# Fitting a nanobody to a Clonostachys GST-like protein

A methionine on a target loop met the starting nanobody in an unusual way, offering both its side chain for packing and its backbone for hydrogen bonding. The target was a glutathione S-transferase UstS-like C-terminal domain-containing protein from Clonostachys. No experiments stand behind these structures or binding outcomes; all are predictions.

Target sequence: MSTDNTITFFDIPTKEPKTCWSFNTWRDYKTEWVSSLRETLRRLTADTVQIEYPDLKPTFEPHLPPNEMAGGIYTAPTIRLPDGTYIMDSKHISALLEEKYPEPSIHLDPKLYARLIEQLKGGMGSLTTVYVTQVPARLLSQRSVEFFKKTREEMLGMALEEYAKSIPRDEAFAKAVPYLRKITEMLQEKEGPFFKGEQVSYTDFVWAGVLLFFKVQGDETFEDFMESTGDRTVHEKFLEALSPWTKRHD

Starting nanobody: EVQLVESGGGLVQPGGSLRLSCAASGRTFGIGYMGWFRQAPGQEREFVALILWINDATDYSDSAKGRFTISRDNAKNTVYLQMNSLKPEDTGVYFCAADDLSFMFKTYWGQGTQVTVSS

The predicted pose of the binder on its target:
């Protein structure tokens, strides 16, 4: 078979132009891309198949049980390995690919990673009321909007629009500021554009995924997010330096 | 949603060993790393060890490094803390924590397991 060395990534795109939007996919796709770029790339190709939320179950049900970790539903991203094996759940996918394709190194520093995650909990937690309605309204096709809203409303116990109004937009960004400014400080601790200075690492892919997630939501949202960091130039230089790893938007 | 259940605590003499376990259940989708924290009476909860899901990378507090080993079993969603050369200063309630890196960015905590090191 001509696809013996192909990994297929199934993920949900934006409506138009069809592109990646999820920070989990940005983070894991970029990590997987970097992880697979050395000698193993000579034997492995990564393809993206774009899929809508309602199509997850009929597409994967013949090949997989539901994702019990997600409450018994079918999820994206899901991958198909060259041997035809399907693997669902982004966390499981990332761990498997890192184990199977450990080179090139993602240079992960667990302490630095945990520091970033601590700030993201505060920052992203504060901004949930902003992006929870922007994702379906601005990014998803109509076929996926209904599924997204239903599942998130079940998680929240209330309508998305009601949840979004519970914290005014300006207040949500104001609450995120101290956490995002801490991230800016973290990028400045070492000389160079990345958290580890001149050495790119998985921690950089995590932050890039967050930045790209807000960027895809539109200029207004991205500008407000970048202002909230306290120094947009630091993050603009960061993204420019990461451009070799962020070129793939599918 | 996510429940964390610790076990393996107990009373041990100085220099002894214990192995703590933390089993995660429920909607564990999105958990990116798990770790152990401890709290002595009258003290703040302090970091002990963590392990990342992506490549089993670990980090330890200064007091744990060299004596404790964190590990995990992916098939069971379980994290272990092997504690060797225990000291009275290690006495406290040991809590398992899991950070959910999904859409909501939450931290989940177990109820804790008591570790007592005394002669």
């Amino acid at each position: 078979m001509s696809t013996d060395n192909t990994i297929t990534f199934f993920d949900i795109p934006t409506k138009e132009p069809k592109t990646c939007w999820s920070f989990n996919t940005w983070r894991d796709y970029k990590t997987e891309w970097v992880s697979s770029l050395r000698e193993t790339l000579r034997r492995l190709t990564a393809d993206t198949v774009q899929i809508e939320y309602p199509d997850l179950k009929p597409t994967f049900e013949p090949h997989l049980p539901p994702n019990e970790m997600a409450g018994g539903i079918y999820t994206a991203p899901t991958i198909r390995l060259p041997d035809g094996t399907y693997i669902m759940d982004s966390k499981h996918i990332s761990a498997l690919l890192e184990e199977k394709y450990p080179e090139p190194s993602i240079h992960l520093d667990p302490k630095l990673y945990a520091r970033l995650i601590e700030q993201l909990k505060g920052g992203m937690g504060s901004l949930t009321t902003v992006y929870v309605t922007q994702v379906p309204a601005r990014l998803l096709s109509q076929r996926s909007v209904e599924f997204f809203k239903k599942t998130r409303e079940e998680m929240l116990g209330m309508a998305l629009e009601e949840y979004a109004k519970s914290i005014p937009r300006d207040e949500a960004f104001a609450k995120a500021v101290p956490y995002l400014r801490k991230i800016t400080e973290m990028l400045q601790e070492k000389e160079g554009p990345f958290f580890k200075g001149e050495q790119v690492s998985y921690t950089d892919f995590v932050w890039a995924g967050v930045l790209l997630f807000f960027k895809v939501q539109g200029d207004e949202t991205f500008e407000d997010f970048m202002e909230s960091t306290g120094d947009r130039t630091v993050h603009e230089k960061f993204l420019e330096a990461l451009s070799p790893w962020t070129k793939r938007h599918d | 949603e996510v429940q964390l259940v610790e076990s393996g605590g107990g009373l041990v003499q100085p220099g002894g060993s214990l192995r703590l376990s933390c089993a995660a259940s429920g909607r564990t989708f999105g958990i990116g790393y798990m770790g152990w924290f401890r709290q002595a009476p009258g003290q703040e909860r302090e970091f002990v060890a963590l392990i990342l899901w992506i490549n089993d990378a670990t980090d330890y507090s200064d007091s744990a490094k060299g004596r404790f080993t964190i590990s995990r079993d992916n098939a069971k969603n379980t994290v272990y803390l092997q504690m060797n050369s225990l000291k009275p200063e290690d006495t406290g309630v040991y809590f398992c924590a899991a950070d959910d890196l999904s859409f909501m960015f939450k931290t989940y905590w177990g109820q804790g397991t008591q570790v007592t090191v005394s002669s």

Numbering runs sequentially along each chain, not by an antibody scheme. The binder's CDR1 lay against that methionine, Met69, its CDR2 near target Pro110, and its CDR3 along helices bearing target Ile117 and Lys121. Each mutant was built from and compared with the reference, the best design up to that point.

## 1. A57M and D59T

Owing to A57M and D59T, the predicted complex weakened sharply. In CDR2, Ala57 had rested on target Pro110 and Asp59 on target Lys111. The mutant could not be placed reliably, so crowding by methionine and loss of charge beside the lysine remained conjectures.

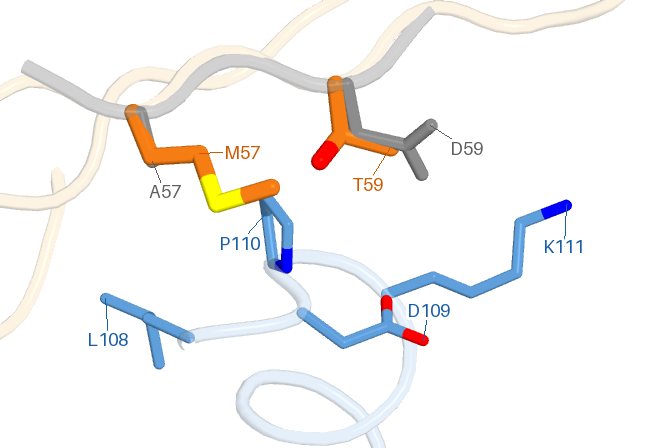
A57M and D59T laid onto the earlier pose near target Pro110 and Lys111, with old side chains gray, new ones orange and target residues blue. Each close-up shows one of several predicted models, with close polar atoms joined by dashes; the text goes by what most predictions agree on, which may be fewer bonds.

## 2. F29S and L101T

With F29S and L101T, affinity was estimated to be higher than the reference's. Ser29 in CDR1 kept the backbone bond to target Met69 and the packing on Met69 and Ala70, suggesting the ring was dispensable. Thr101 in CDR3 left target Tyr113, stayed against Ile117 and gained a backbone hydrogen bond to target Arg27. Both changes were carried forward, their contributions unseparated.

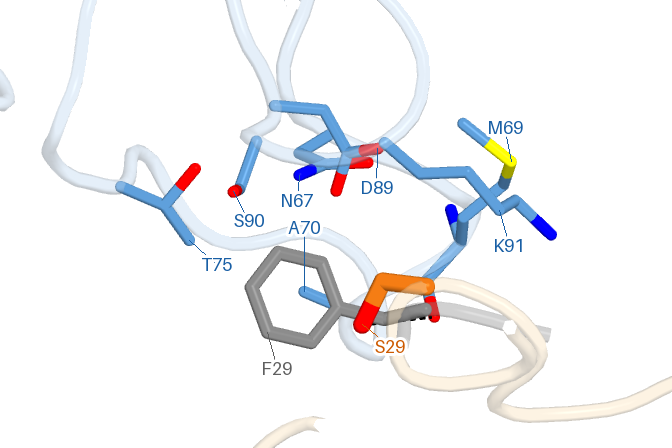
F29S beside target Met69, Ala70 and Asp89.

## 3. T101M

When T101M was introduced, modelled binding became much weaker. Methionine still touched target Ile117, but the bond to target Arg27 disappeared. A long side chain probably displaced the backbone from the position threonine allowed.

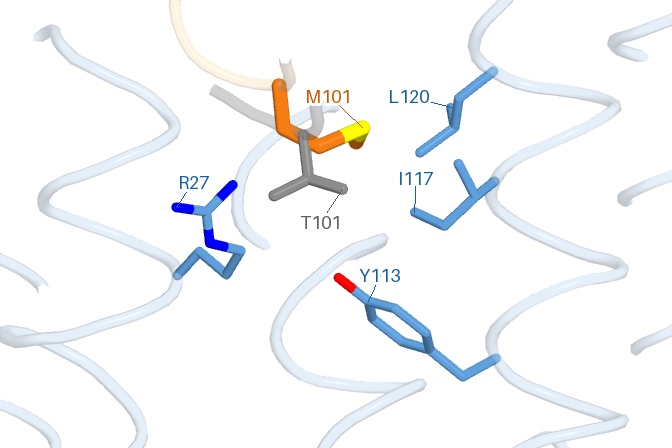
T101M among target Arg27, Tyr113 and Ile117.

## 4. I31W

The predicted effect of I31W was strongly unfavorable. Both side chains only grazed target Lys91, while binder Thr28 lost a backbone hydrogen bond to that lysine. The bulky ring may have disturbed CDR1 without finding anything to grip.

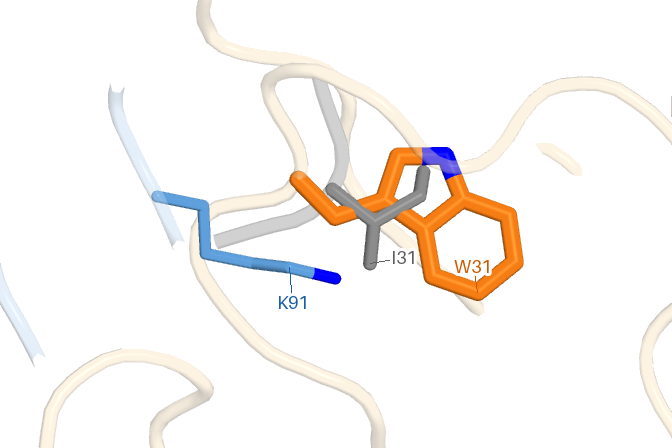
I31W near target Lys91.

## 5. L50I and S102D

With L50I and S102D, the computed complex weakened. Ile50 in CDR2 settled on target Pro110, and Asp102 in CDR3 on target Asn24, where the old residues had made only glancing contact. Binder Asp59 gained a salt bridge to target Lys111 but also approached the like-charged Asp109. These mostly added contacts did not readily explain the decline.

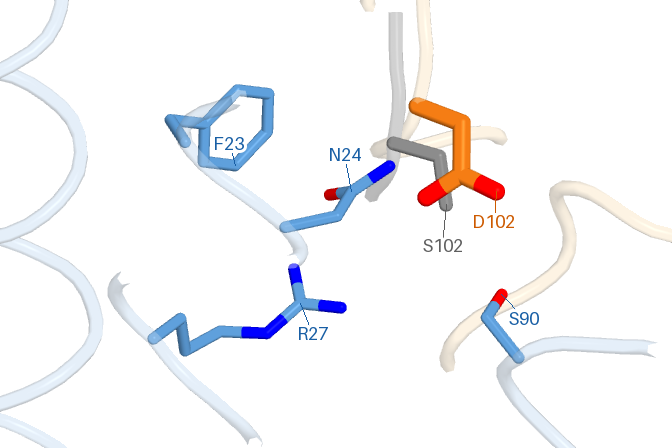
S102D beside target Phe23, Asn24 and Arg27.

## 6. F105W

The F105W mutant's estimated affinity exceeded the reference's. Tryptophan occupied the same CDR3 site, against target Phe23, Leu120, Lys121 and Met124, and its larger ring plausibly filled this mostly nonpolar pocket better. Binder Phe103 traded target Tyr131 for Thr128 and Val132, and binder Arg27 gained a salt bridge to target Glu154. Made alone, this change earned the credit, and it was kept.

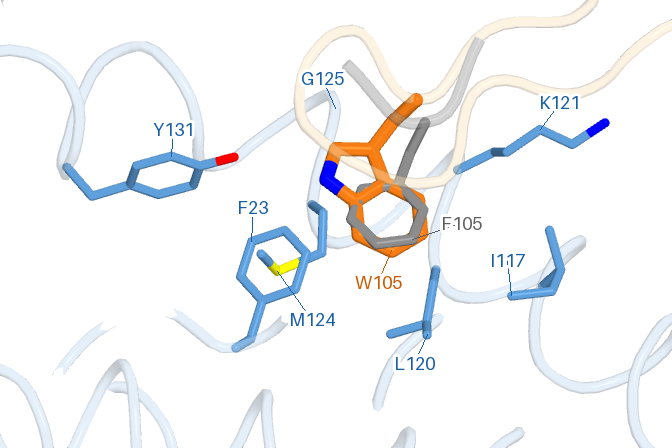
F105W among target Phe23, Leu120, Lys121 and Met124.

## 7. W53S and M104L

Introducing W53S and M104L left predicted binding about the same. Ser53 in CDR2 still touched target Lys91, while Leu104 in CDR3 kept target Met155 but lost Leu156. Neither original side chain seemed essential, and the reference stood.

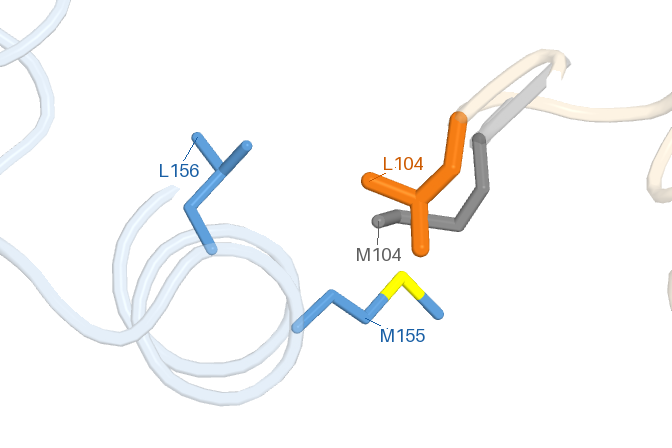
M104L beside target Met155 and Leu156.

## 8. R27Y and A57K

R27Y with A57K had a markedly unfavorable computed effect. Tyr27 in CDR1 lay against target Ala70 and Met155, giving up arginine's hydrogen bond to the Ala70 backbone and its salt bridge to Glu154. Lys57 stayed on target Pro110, where a long, charged side chain may have fitted poorly. Either change could have been responsible.

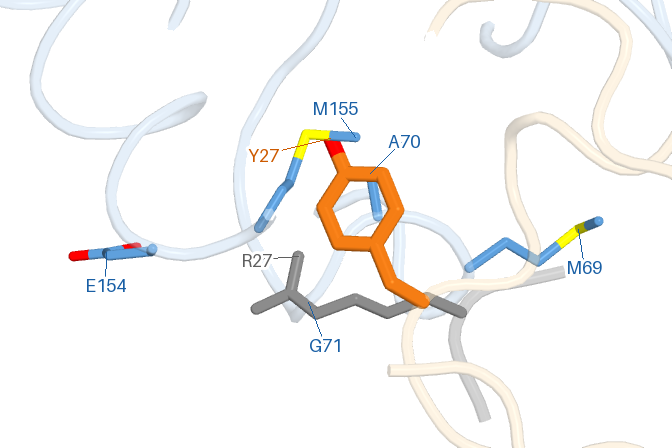
R27Y near target Ala70, Glu154 and Met155.

## 9. S29F and W53A

S29F and W53A together weakened the modelled complex. The restored Phe29 reached target Thr75 and Asp89 and kept the backbone pairing with Met69, but lost serine's side-chain hydrogen bond to that residue. Ala53 still touched target Lys91. The result fitted a preference for a polar residue at 29, although Ala53 could have contributed.

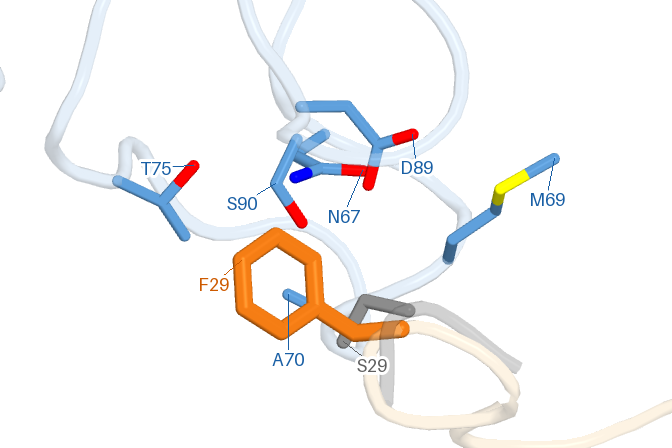
S29F beside target Met69, Thr75 and Asp89.

## 10. L52I and T58S

Affinity with L52I and T58S was estimated above the reference's. In CDR2, Ile52 met the same target residues as leucine, Leu108, Pro110 and Tyr113, and Ser58 remained at the fringe of Pro110. Isoleucine's branching may have suited this hydrophobic patch, but the unchanged contacts offered no explanation. Both changes joined the reference.

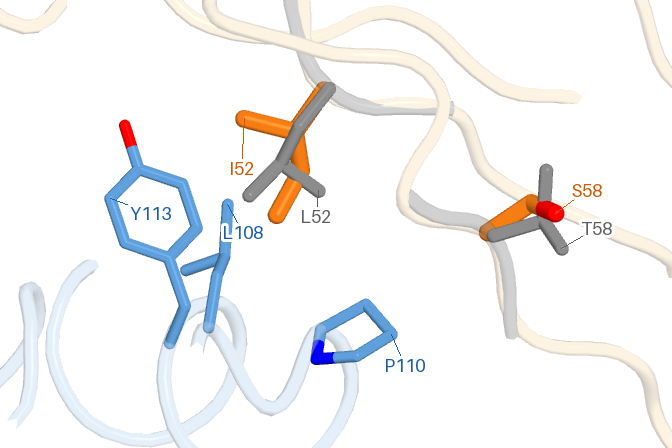
L52I and T58S near target Leu108, Pro110 and Tyr113.

## 11. L50E and T101R

Once L50E and T101R were introduced, predicted binding fell steeply. No trustworthy pose emerged. Leu50 had skimmed target Pro110 and Ala114, and Thr101 had sat against target Ile117, so both changes plausibly brought charge to nonpolar surface.

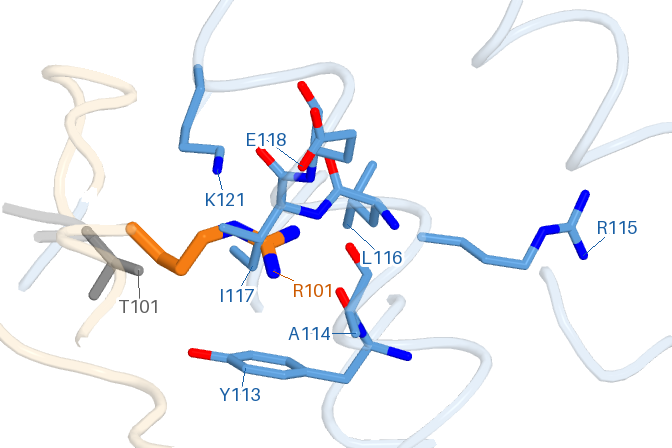
T101R laid onto the earlier pose near target Tyr113, Ile117 and Glu118.

## 12. R27K and S58I

The computed effect of R27K and S58I was essentially neutral, and neither was kept. Lys27 lay against target Ala70 and Gly71 without arginine's hydrogen bond or its salt bridge to Glu154, while Ile58 stayed peripheral. That salt bridge therefore appeared dispensable.

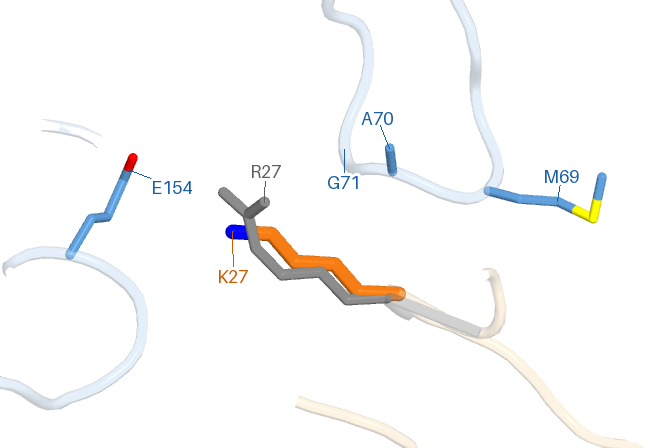
R27K near target Ala70, Gly71 and Glu154.

## 13. S29N and T107R

With S29N and T107R, the predicted complex held much as before. Asn29 preserved the backbone pairing with target Met69 but lost serine's hydrogen bond to target Asp89. Arg107 in CDR3 exchanged a hydrogen bond to target Lys121 for a salt bridge to Glu118, at the price of bringing its positive charge near Lys121. Gains and losses may have cancelled, and the reference remained.

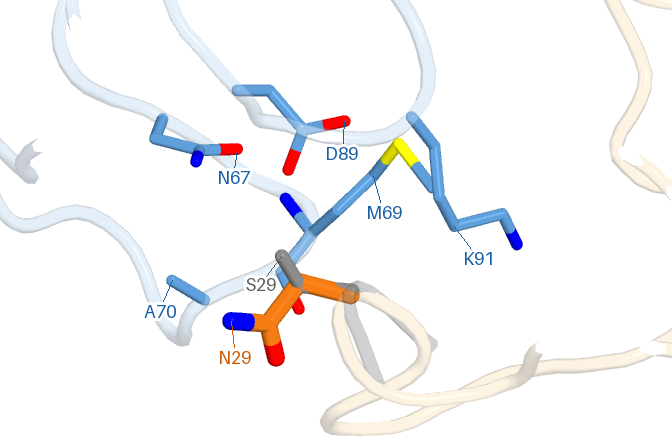
S29N beside target Met69, Ala70 and Asp89.

## 14. G26A and N55T

The mutant with G26A and N55T had a far lower estimated affinity. Ala26 only brushed the target's Met69 loop, and Thr55 in CDR2 moved into contact with target Leu108. Binder Arg27 lost its salt bridge, and binder Phe103 left target Thr128 and Leu156. Glycine and asparagine both tolerate unusual backbone angles, so either replacement might have strained a loop.

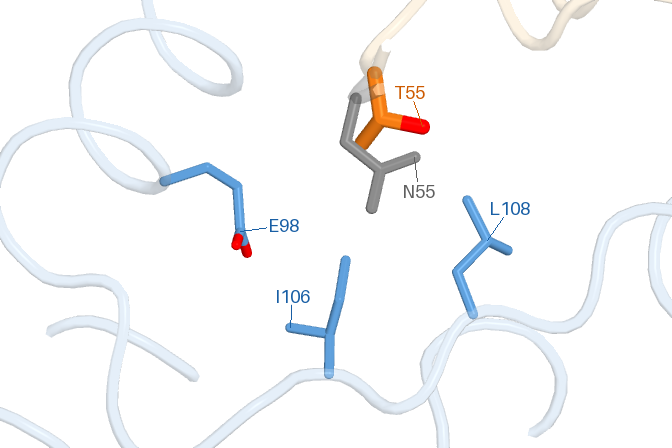
N55T near target Glu98, Ile106 and Leu108.

## 15. G26H and K106Y

Introducing G26H and K106Y greatly weakened modelled binding. His26 pressed on target Met69, while Tyr106 in CDR3 lost lysine's faint contact with target Lys121. Binder Ser29 lost its backbone pairing with Met69, and binder Arg27 its bonds to target Ala70 and Glu154. Despite new hydrogen bonds elsewhere, this again suggested that CDR1 relied on Gly26, though neither replacement of it was tested alone.

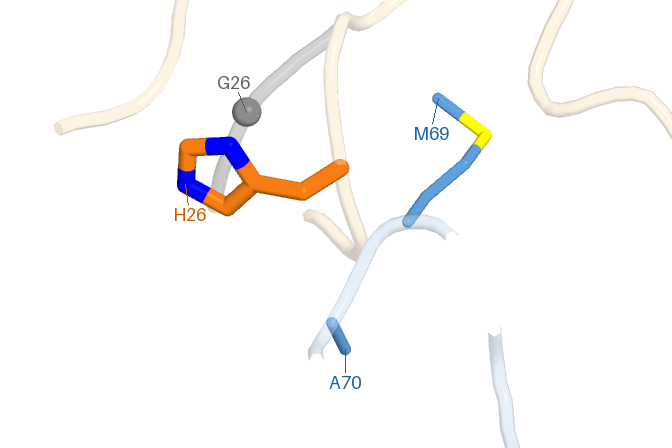
G26H beside target Met69 and Ala70.

## 16. A57L and T101Y

The predicted effect of A57L and T101Y was heavily unfavorable. Leu57 reached only alanine's existing partners, target Leu108 and Pro110. Tyr101 touched target Arg27, Tyr113 and Ile117 and hydrogen-bonded to Tyr113, but lost the backbone bond to Arg27. As in earlier mutants, bulk at these positions seemed poorly tolerated.

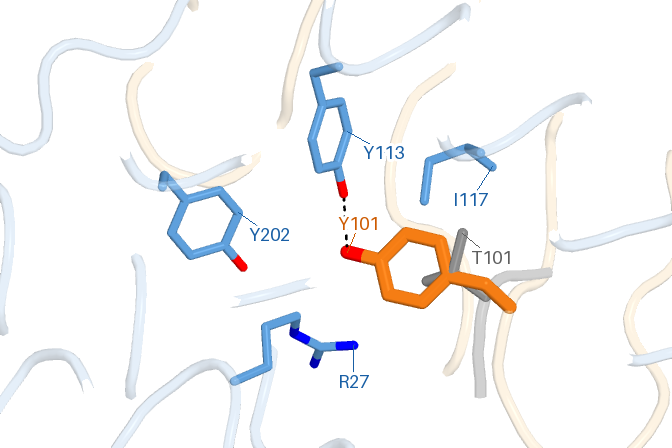
T101Y among target Arg27, Tyr113 and Ile117.

## What the target wants

The best design was mutant 10, carrying F29S, L52I, T58S, L101T and F105W. It was predicted to bind far better than the starting nanobody, with a confidently modelled interface.

Final nanobody: EVQLVESGGGLVQPGGSLRLSCAASGRTSGIGYMGWFRQAPGQEREFVALIIWINDASDYSDSAKGRFTISRDNAKNTVYLQMNSLKPEDTGVYFCAADDTSFMWKTYWGQGTQVTVSS

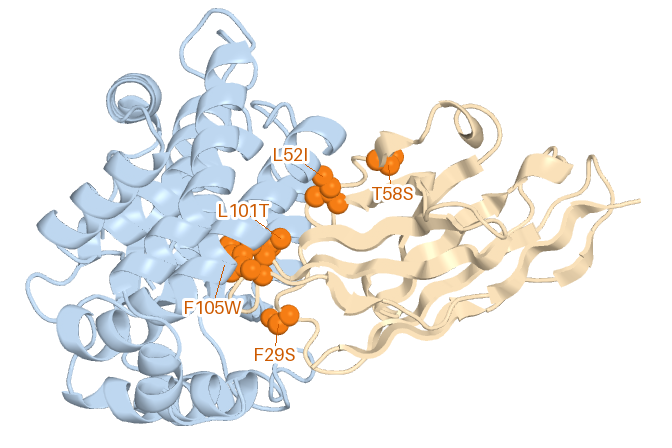
The final complex, with the target pale blue, the binder pale orange and side chains that differ from the start as orange spheres.

In CDR3, the predictions favored a large aromatic at 105, with tryptophan against target Phe23, Leu120, Lys121 and Met124, and compact threonine at 101, its backbone bonded to target Arg27. These were the only positions where a single change spoke directly to a close contact. Binder Phe103 on the target's Val132 and Met155 surface and binder Asp99, salt-bridged to target Lys121, also carried the interface but were never varied.

In CDR1, the models favored backbone pairing of residues 28 and 29 with target Met69, with a small polar side chain at 29 and glycine at 26. In CDR2, they favored isoleucine at 52 and alanine at 57 against target Leu108 and Pro110, alongside the unvaried Ile54 near target Ile106 and Tyr202. Positions 53, 58 and 104 appeared more forgiving.

The predictions argued against long or bulky residues at 101 and tryptophan at 31 and, on evidence from paired changes only, against enlarging Ala57 or replacing Gly26.